# Binder design against odorant binding protein C19

A phenylalanine on a loop of odorant binding protein C19, from darkling beetles (Tenebrionidae), marked one edge of a site rich in aromatic side chains. The starting design, a helical minibinder of 72 residues, met it with two helices. All structures and outcomes here were predicted by computation, and none was checked by experiment.

Target sequence: MSKTVFIFVIFFYLDFYATGDESVYLSNHEACVKLSGVDETLLETIYEGDVFEDMKFKTYIHCFFKKSGFQDENGVMHFDAIKSSFHKDFSQTENIDKTITECEEKKLNGESALETAFLHFKCFMGEL

Starting binder: SIEEIEEKIKKLIENVKTMKDLVEILQLAKELKEKASEDDEEVKELIKEVKEFMKKNSPKYPFLAIYIKQIL

Predicted complex (target, then binder):
């Protein structure tokens, strides 16, 4: 295999990954599904309708928030990191910025990091 | 124009590869909904197709689900 072909293959991978901040979120999703055992069909149902109480989902969303930098090791939510992530990926964020700020002002606090993550997810979805 | 937005949406749906592509479809659908008359049945049908398409893709991206809920 010539060096020219190898360079072109590397260039394609670099170009793909340079636009691939979304691939980190997909990797986090896959890891957190495996960790939690949550059924992806259940995720679809939760996202289409009302957010349901489910321990596997709470484990999933807590895992995803930690891996994405939205929640730290002490269970504390990092709202500026959440806003920054939305600003990086979306061009129209005024509604979501308002929602994140409103949820921050509610001072939501669960009995555990899992419950805290779930409460904030529920609030962001407009269920509080 | 409305027709240009509709064609863009249809083309993007066939070639989605990243979450950035999903976000672009959502933003175009919002723009289309805002510009089209409420009596435009072709636009209504396309918006319905976008919603169904997004439901299949949102489980992999929790913050995409949050964004959809708040914008569309």
């Amino acid at each position: 295999m010539s060096k020219t072909v190898f360079i072109f293959v590397i260039f394609f991978y670099l170009d793909f990954y340079a636009t691939g901040d979304e691939s980190v979120y997909l990797s986090n999703h896959e890891a957190c599904v495996k960790l939690s055992g949550v059924d992806e069909t259940l995720l679809e149902t939760i996202y289409e309708g009302d957010v349901f109480e489910d321990m596997k989902f709470k484990t999933y969303i807590h895992c995803f928030f930690k891996k994405s930098g939205f929640q730290d090791e002490n269970g504390v939510m990092h709202f500026d990191a959440i806003k920054s992530s939305f600003h990086k990926d979306f061009s129209q964020t005024e509604n979501i910025d308002k929602t994140i700020t409103e949820c921050e002002e509610k001072k939501l606090n669960g009995e555990s990091a899992l419950e805290t993550a779930f409460l904030h997810f529920k609030c962001f979805m407009g269920e509080l | 124009s409305i027709e240009e937005i509709e064609e863009k949406i249809k083309k993007l749906i066939e070639n989605v590869k990243t979450m950035k592509d999903l976000v672009e479809i959502l933003q175009l659908a919002k723009e289309l909904k805002e510009k089209a008359s409420e009596d435009d049945e072709e636009v209504k049908e396309l918006i319905k197709e976008v919603k169904e398409f997004m439901k299949k893709n949102s489980p992999k991206y929790p913050f995409l689900a949050i964004y959809i809920k708040q914008i569309l």

Binder helix 4 lay against target residues including F64, F86, F121 and M125. Helix 2 faced the target loop carrying that phenylalanine, F90, while the binder loop before helix 4 ran past target Y25, L26 and H29.

## 1. K60E and Y67F

Together, K60E and Y67F were predicted to impair binding. Binder K60 had rested against target L26 and H29, while Y67 had packed on target F86 and F90 and hydrogen-bonded to the Q92 backbone. The mutant reversed a charge and removed a hydroxyl, but it could not be placed reliably on the target, and neither replacement could be singled out.

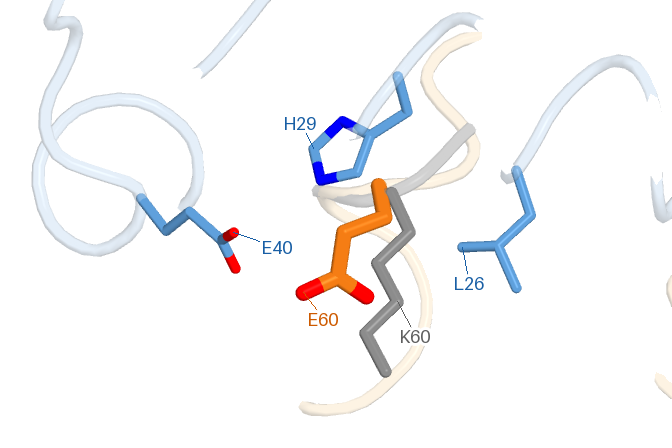
K60E, overlaid on the earlier design's pose, near target L26, H29 and E40, with the old side chain gray, the new one orange and target residues blue. These views use one predicted model apiece and draw its polar contacts as dashes; the description keeps to bonds found in a majority of the models.

## 2. P62E

The replacement P62E was predicted to destabilize the complex. At the start of helix 4, the proline had nestled among target Y47, Y60, I61 and F64. The mutant had no dependable binding geometry, plausibly because burying a carboxylate among such nonpolar groups is costly.

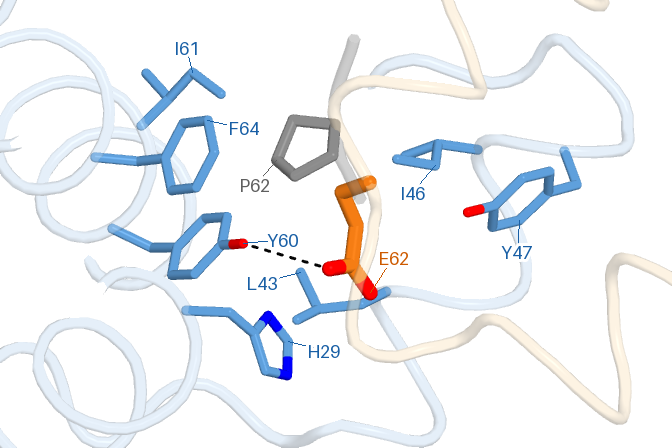
P62E among target H29, L43, I46, Y47, Y60, I61 and F64.

## 3. F63H

With F63H, predicted affinity increased. Histidine kept the phenylalanine's contacts with target Y25 and F86. Helix 2 gained packing, through V23 on target D89 and through L26 and Q27 on target F90, although binder Y67 lost its hydrogen bond to Q92. A smaller, more polar ring may have suited a spot where aromatics bordered an aspartate. H63 was carried forward.

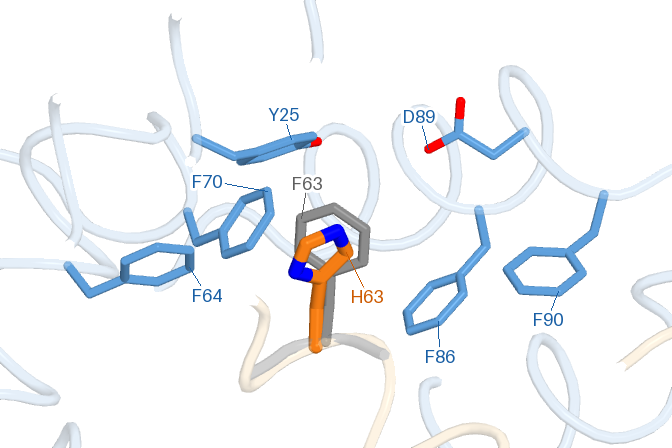
F63H beside target Y25, F64, F70, F86, D89 and F90.

## 4. Q70L

Q70L left predicted affinity about the same. The helix 4 glutamine had packed on target I96 and T99 and hydrogen-bonded to T99 and the F124 backbone. Leucine kept only the packing, suggesting that those bonds offered little net advantage over a nonpolar side chain here. The replacement was not retained.

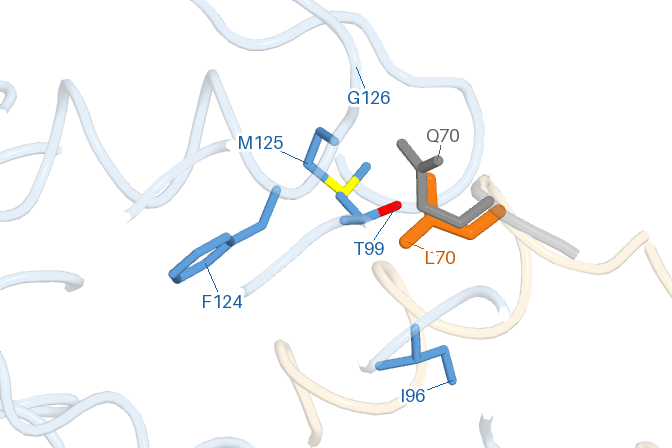
Q70L near target I96, T99, F124, M125 and G126.

## 5. M54L and K69P

The modelled interaction got much weaker with M54L and K69P. Binder M54, in helix 3, had touched target Y47, and K69 had packed on target M125 and formed a salt bridge with E127. No credible pose emerged. Proline inside helix 4 would remove both the charge and a helical backbone hydrogen bond, making it the likelier cause, though it was not tested alone.

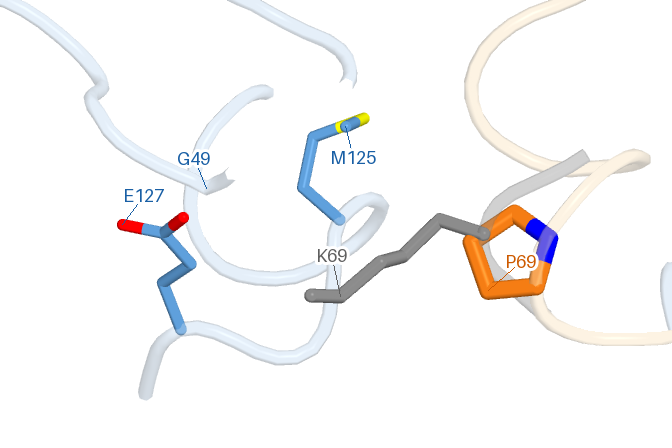
K69P near target G49, M125 and E127.

## 6. L26F

L26F was predicted to diminish binding sharply. The helix 2 leucine had packed on target F90, whereas phenylalanine found no lasting partner. Binder V23 lost target D89, and Q27 lost both F90 and its bond to the S91 backbone. New contacts from helix 4 did not compensate. The larger ring probably disturbed how helix 2 sat against the target loop.

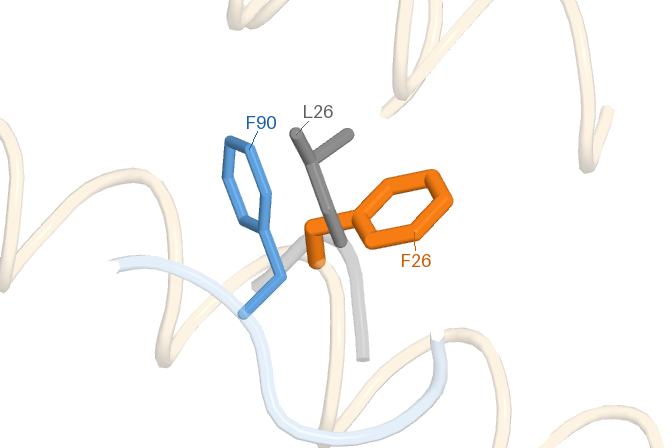
L26F beside target F90.

## 7. H63Y

Predicted affinity decreased with H63Y. Tyrosine kept the histidine's partners, target Y25 and F86, and reached further to F64, F70, S85, D89 and F90, hydrogen-bonding to D89 and the S85 and F86 backbones. Yet binder V23 and Q27 lost contacts with the D89–S91 stretch. As with the original phenylalanine, a larger ring seemed to come at the expense of helix 2, however well connected it looked locally.

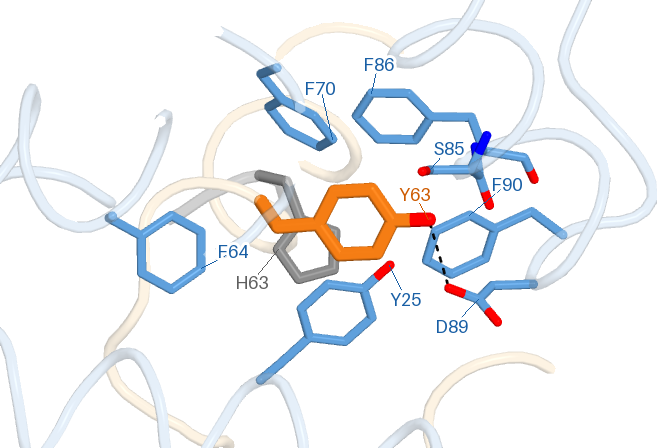
H63Y among target Y25, F64, F70, S85, F86, D89 and F90.

## 8. V23E and P62G

Combining V23E with P62G was predicted to destabilize the complex severely, and the mutant's position on the target was uncertain. Binder V23 had packed on target D89 and F90, and P62 on target Y60, I61 and F64. Glutamate could have repelled D89, while glycine would have removed nonpolar bulk and loosened the backbone. Either or both may have been responsible.

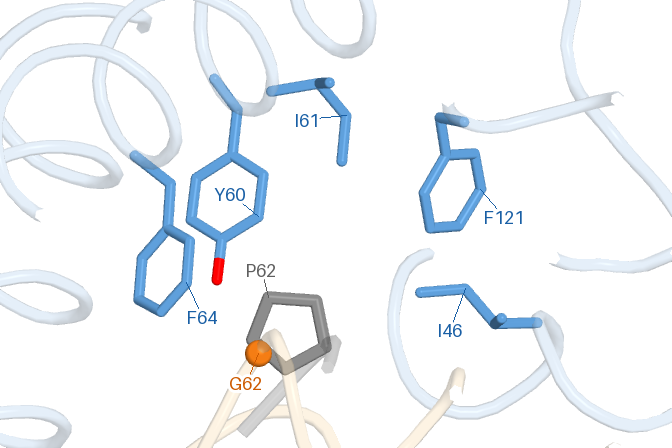
P62G near target I46, Y60, I61, F64 and F121.

## 9. I68L

I68L was predicted to boost binding. The isoleucine had touched target Y47, but leucine made no persistent target contact. Elsewhere, binder Q27 and Y67 gained hydrogen bonds to the target Q92 backbone and K30 packed on Q92, while the K69 salt bridge and some packing by V23 and I71 disappeared. The benefit may have been indirect, perhaps from leucine's greater helix propensity. L68 joined H63 in the best design so far.

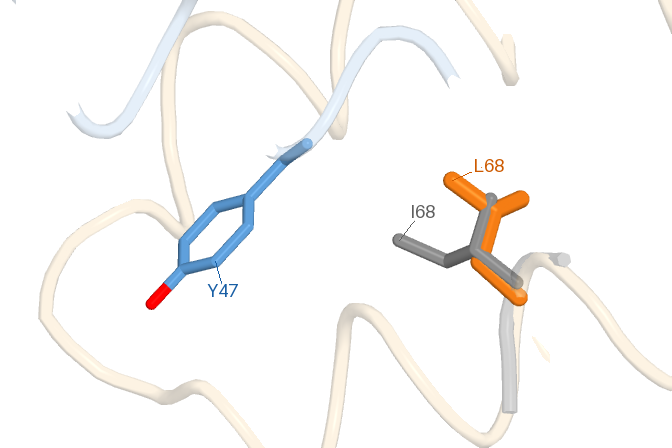
I68L near target Y47.

## 10. K60G

K60G weakened the modelled interaction. The loop lysine had lain against target L26 and H29, whereas glycine only grazed target L43, I46, Y47 and Y60. Its binder neighbours P59 and Y61 picked up H29, but helix 2 lost contacts with target F90 and Q92. Lysine's long side chain may have supplied packing that glycine could not.

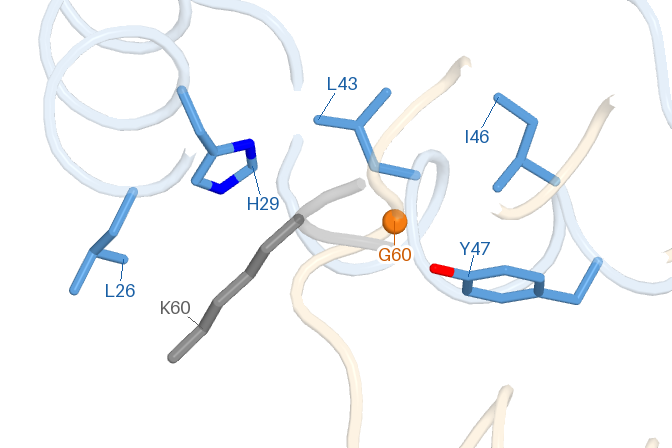
K60G near target L26, H29, L43, I46 and Y47.

## 11. K30Q and H63M

The pair K30Q and H63M was predicted to impair binding. Binder K30 had packed on target Q92, which glutamine only brushed. Methionine at 63 kept target F86 but exchanged Y25 for F70. Binder M19 also lost its hold on target E22, and Q27 its bond to the S91 backbone. A flexible chain may have been a poor substitute for the compact ring, but the two effects were not separable.

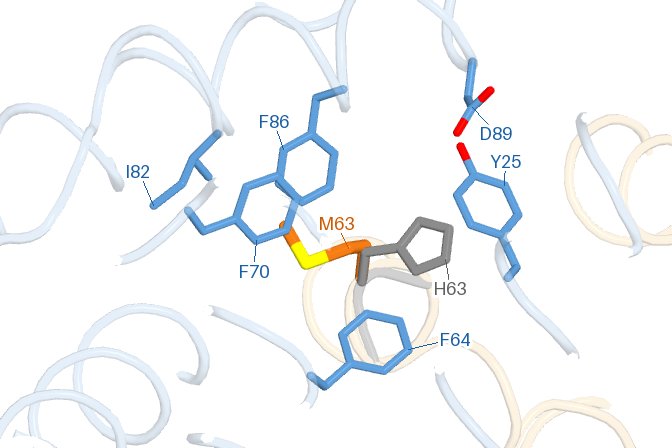
H63M among target Y25, F64, F70, I82, F86 and D89.

## 12. Q70I

Q70I lowered predicted affinity. Isoleucine packed on target N95, I96 and T99 but gave up glutamine's hydrogen bonds to T99 and the F124 backbone. Since leucine had shed those bonds without evident cost, a more likely explanation lay at target Q92, which lost its contacts with binder Q27, K30 and Y67 in this mutant.

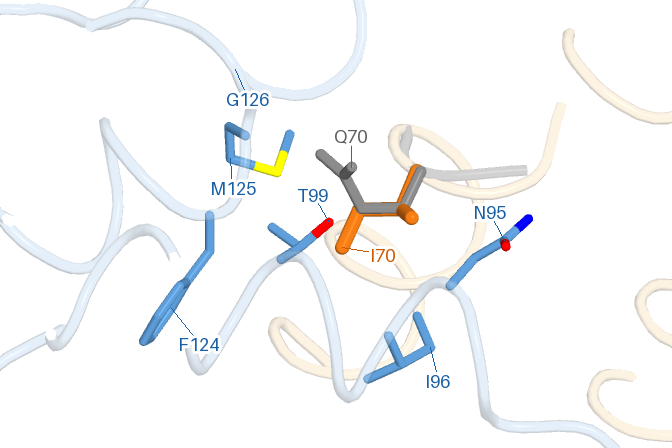
Q70I near target N95, I96, T99, F124, M125 and G126.

## 13. P62L

With P62L, the modelled interaction was essentially unchanged. Leucine kept the proline's contacts with target I61 and F64, lost Y47 and Y60, and reached F121. Set beside the glutamate and glycine mutants, this suggested that the pocket favored nonpolar bulk without requiring proline's ring. The best design so far kept P62.

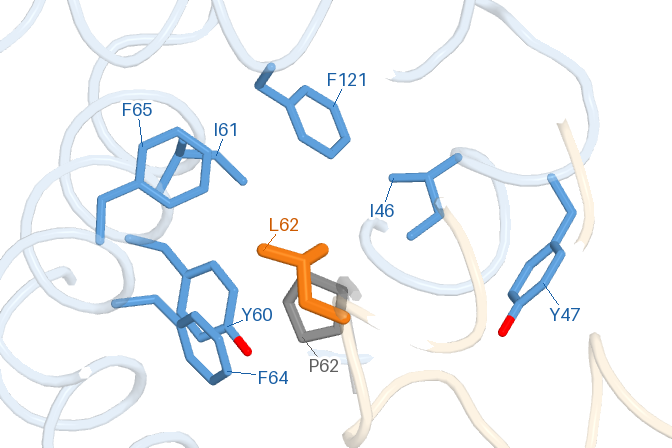
P62L among target I46, Y47, Y60, I61, F64, F65 and F121.

## 14. E34L

The replacement E34L was predicted to diminish binding. This helix 2 glutamate had only skimmed target Q92, and leucine made no consistent contact with the target. The contacts did not explain the decline.

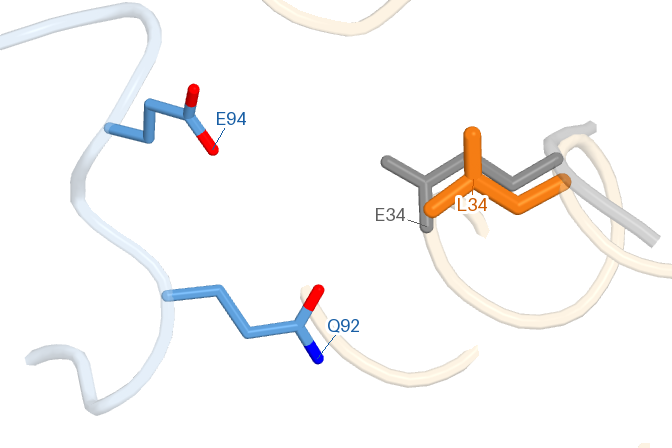
E34L near target Q92 and E94.

## 15. Y67E and Q70F

Predicted affinity fell steeply with Y67E and Q70F, and no reliable pose was found. Binder Y67 had covered target F86 and F90 and bonded to the Q92 backbone, while Q70 had bonded to target T99 and the F124 backbone. A charge against two phenylalanines was a plausible liability, but so was crowding from the new ring at 70.

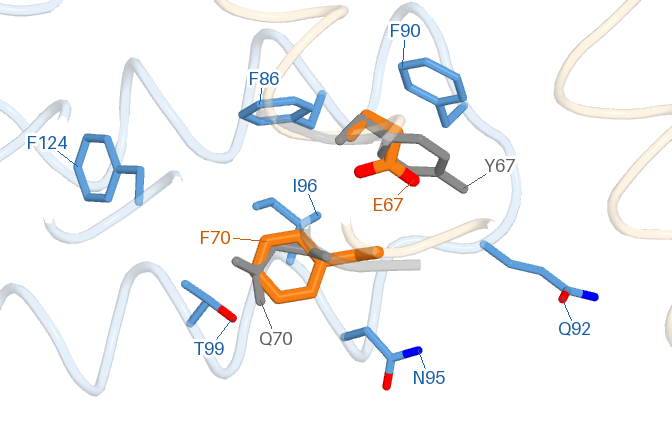
Y67E and Q70F near target F86, F90, Q92, N95, I96, T99 and F124.

## 16. M19Y and Y67F

M19Y with Y67F was predicted to stabilize the complex. In helix 2, M19 had contacted target E22 and Y25; tyrosine packed on S23, Y25 and D89 and hydrogen-bonded to D89. F67 preserved the packing on target F86 and F90 but lost the bond to the Q92 backbone, which binder K30 now engaged. Credit could not be divided, but the hydroxyl at 67 was dispensable here, hinting that K60E had been the liability in the first mutant. Both replacements were carried forward.

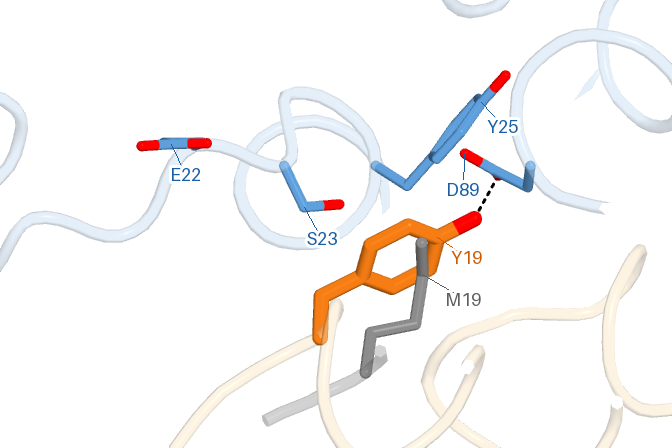
M19Y near target E22, S23, Y25 and D89.

## 17. Q70I

On this background, Q70I made no appreciable difference to predicted binding. Isoleucine again traded glutamine's hydrogen bonds for packing across target N95, I96 and T99, and binder F67 and I71 gained contact with I96. The earlier penalty may not have recurred because there was no longer a Y67 bond to Q92 to lose. The best design so far kept Q70.

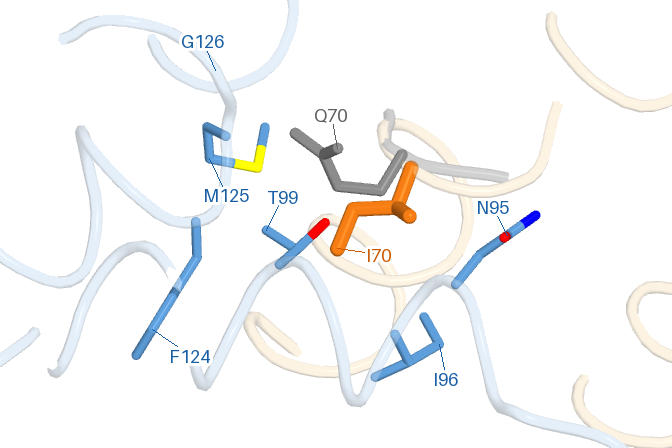
Q70I beside target N95, I96, T99, F124, M125 and G126.

## 18. Q70I and I71N

Q70I together with I71N was predicted to improve binding. I70 packed on target N95, I96 and T99 in place of glutamine's hydrogen bonds, and N71 hydrogen-bonded to N95, which I71 had only packed against. Farther off, binder K55 gained a salt bridge with target E48, while P59 and K60 lost some packing. Because Q70I alone had been neutral on this background, asparagine appeared to make the difference, though it was never tested alongside Q70. Both replacements were kept.

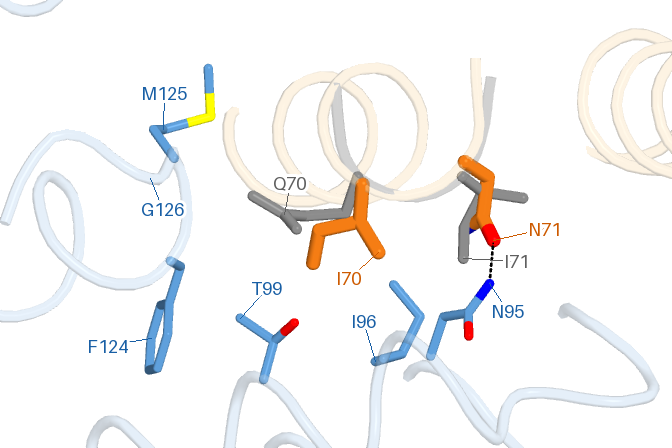
Q70I and I71N near target N95, I96, T99, F124, M125 and G126.

## The final design

The best design overall carried M19Y, F63H, Y67F, I68L, Q70I and I71N. It was predicted to bind far better than the starting design, with a confidently modelled interface.

Final binder: SIEEIEEKIKKLIENVKTYKDLVEILQLAKELKEKASEDDEEVKELIKEVKEFMKKNSPKYPHLAIFLKINL

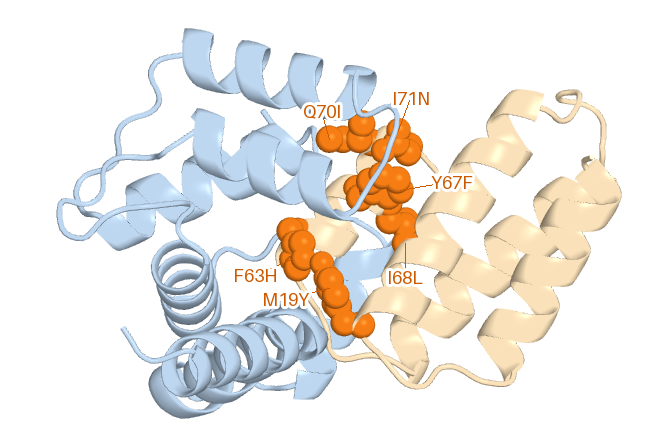
The whole final complex, with the target pale blue, the binder pale orange and side chains that differ from the start as orange spheres.

## What the target wants

The predictions favored a largely nonpolar face on binder helix 4: proline or leucine at 62 against target I61 and F64, isoleucine kept at 66 against F121, F124 and M125, and an aromatic ring at 67 over F86 and F90. Histidine suited 63 better than the larger rings, and leucine suited 68 despite making no lasting contact. Helix 2 met target F90 with V23 and L26, and the S91–Q92 stretch with polar Q27 and K30.

At the edges, the favored designs had hydrogen-bonding partners for target D89 and N95, namely binder Y19 and N71. Position 70 tolerated glutamine or an aliphatic side chain, depending on context.

The predictions argued against glutamate at binder position 62, glycine at 60, leucine at 34 and added bulk at 26 or 63. Acidic residues at 23, 60 or 67, glycine at 62 and proline at 69 were also suspect, though seen only in double mutants. Extra local contacts were not favored when they cost helix 2 its fit against the target's F90 loop.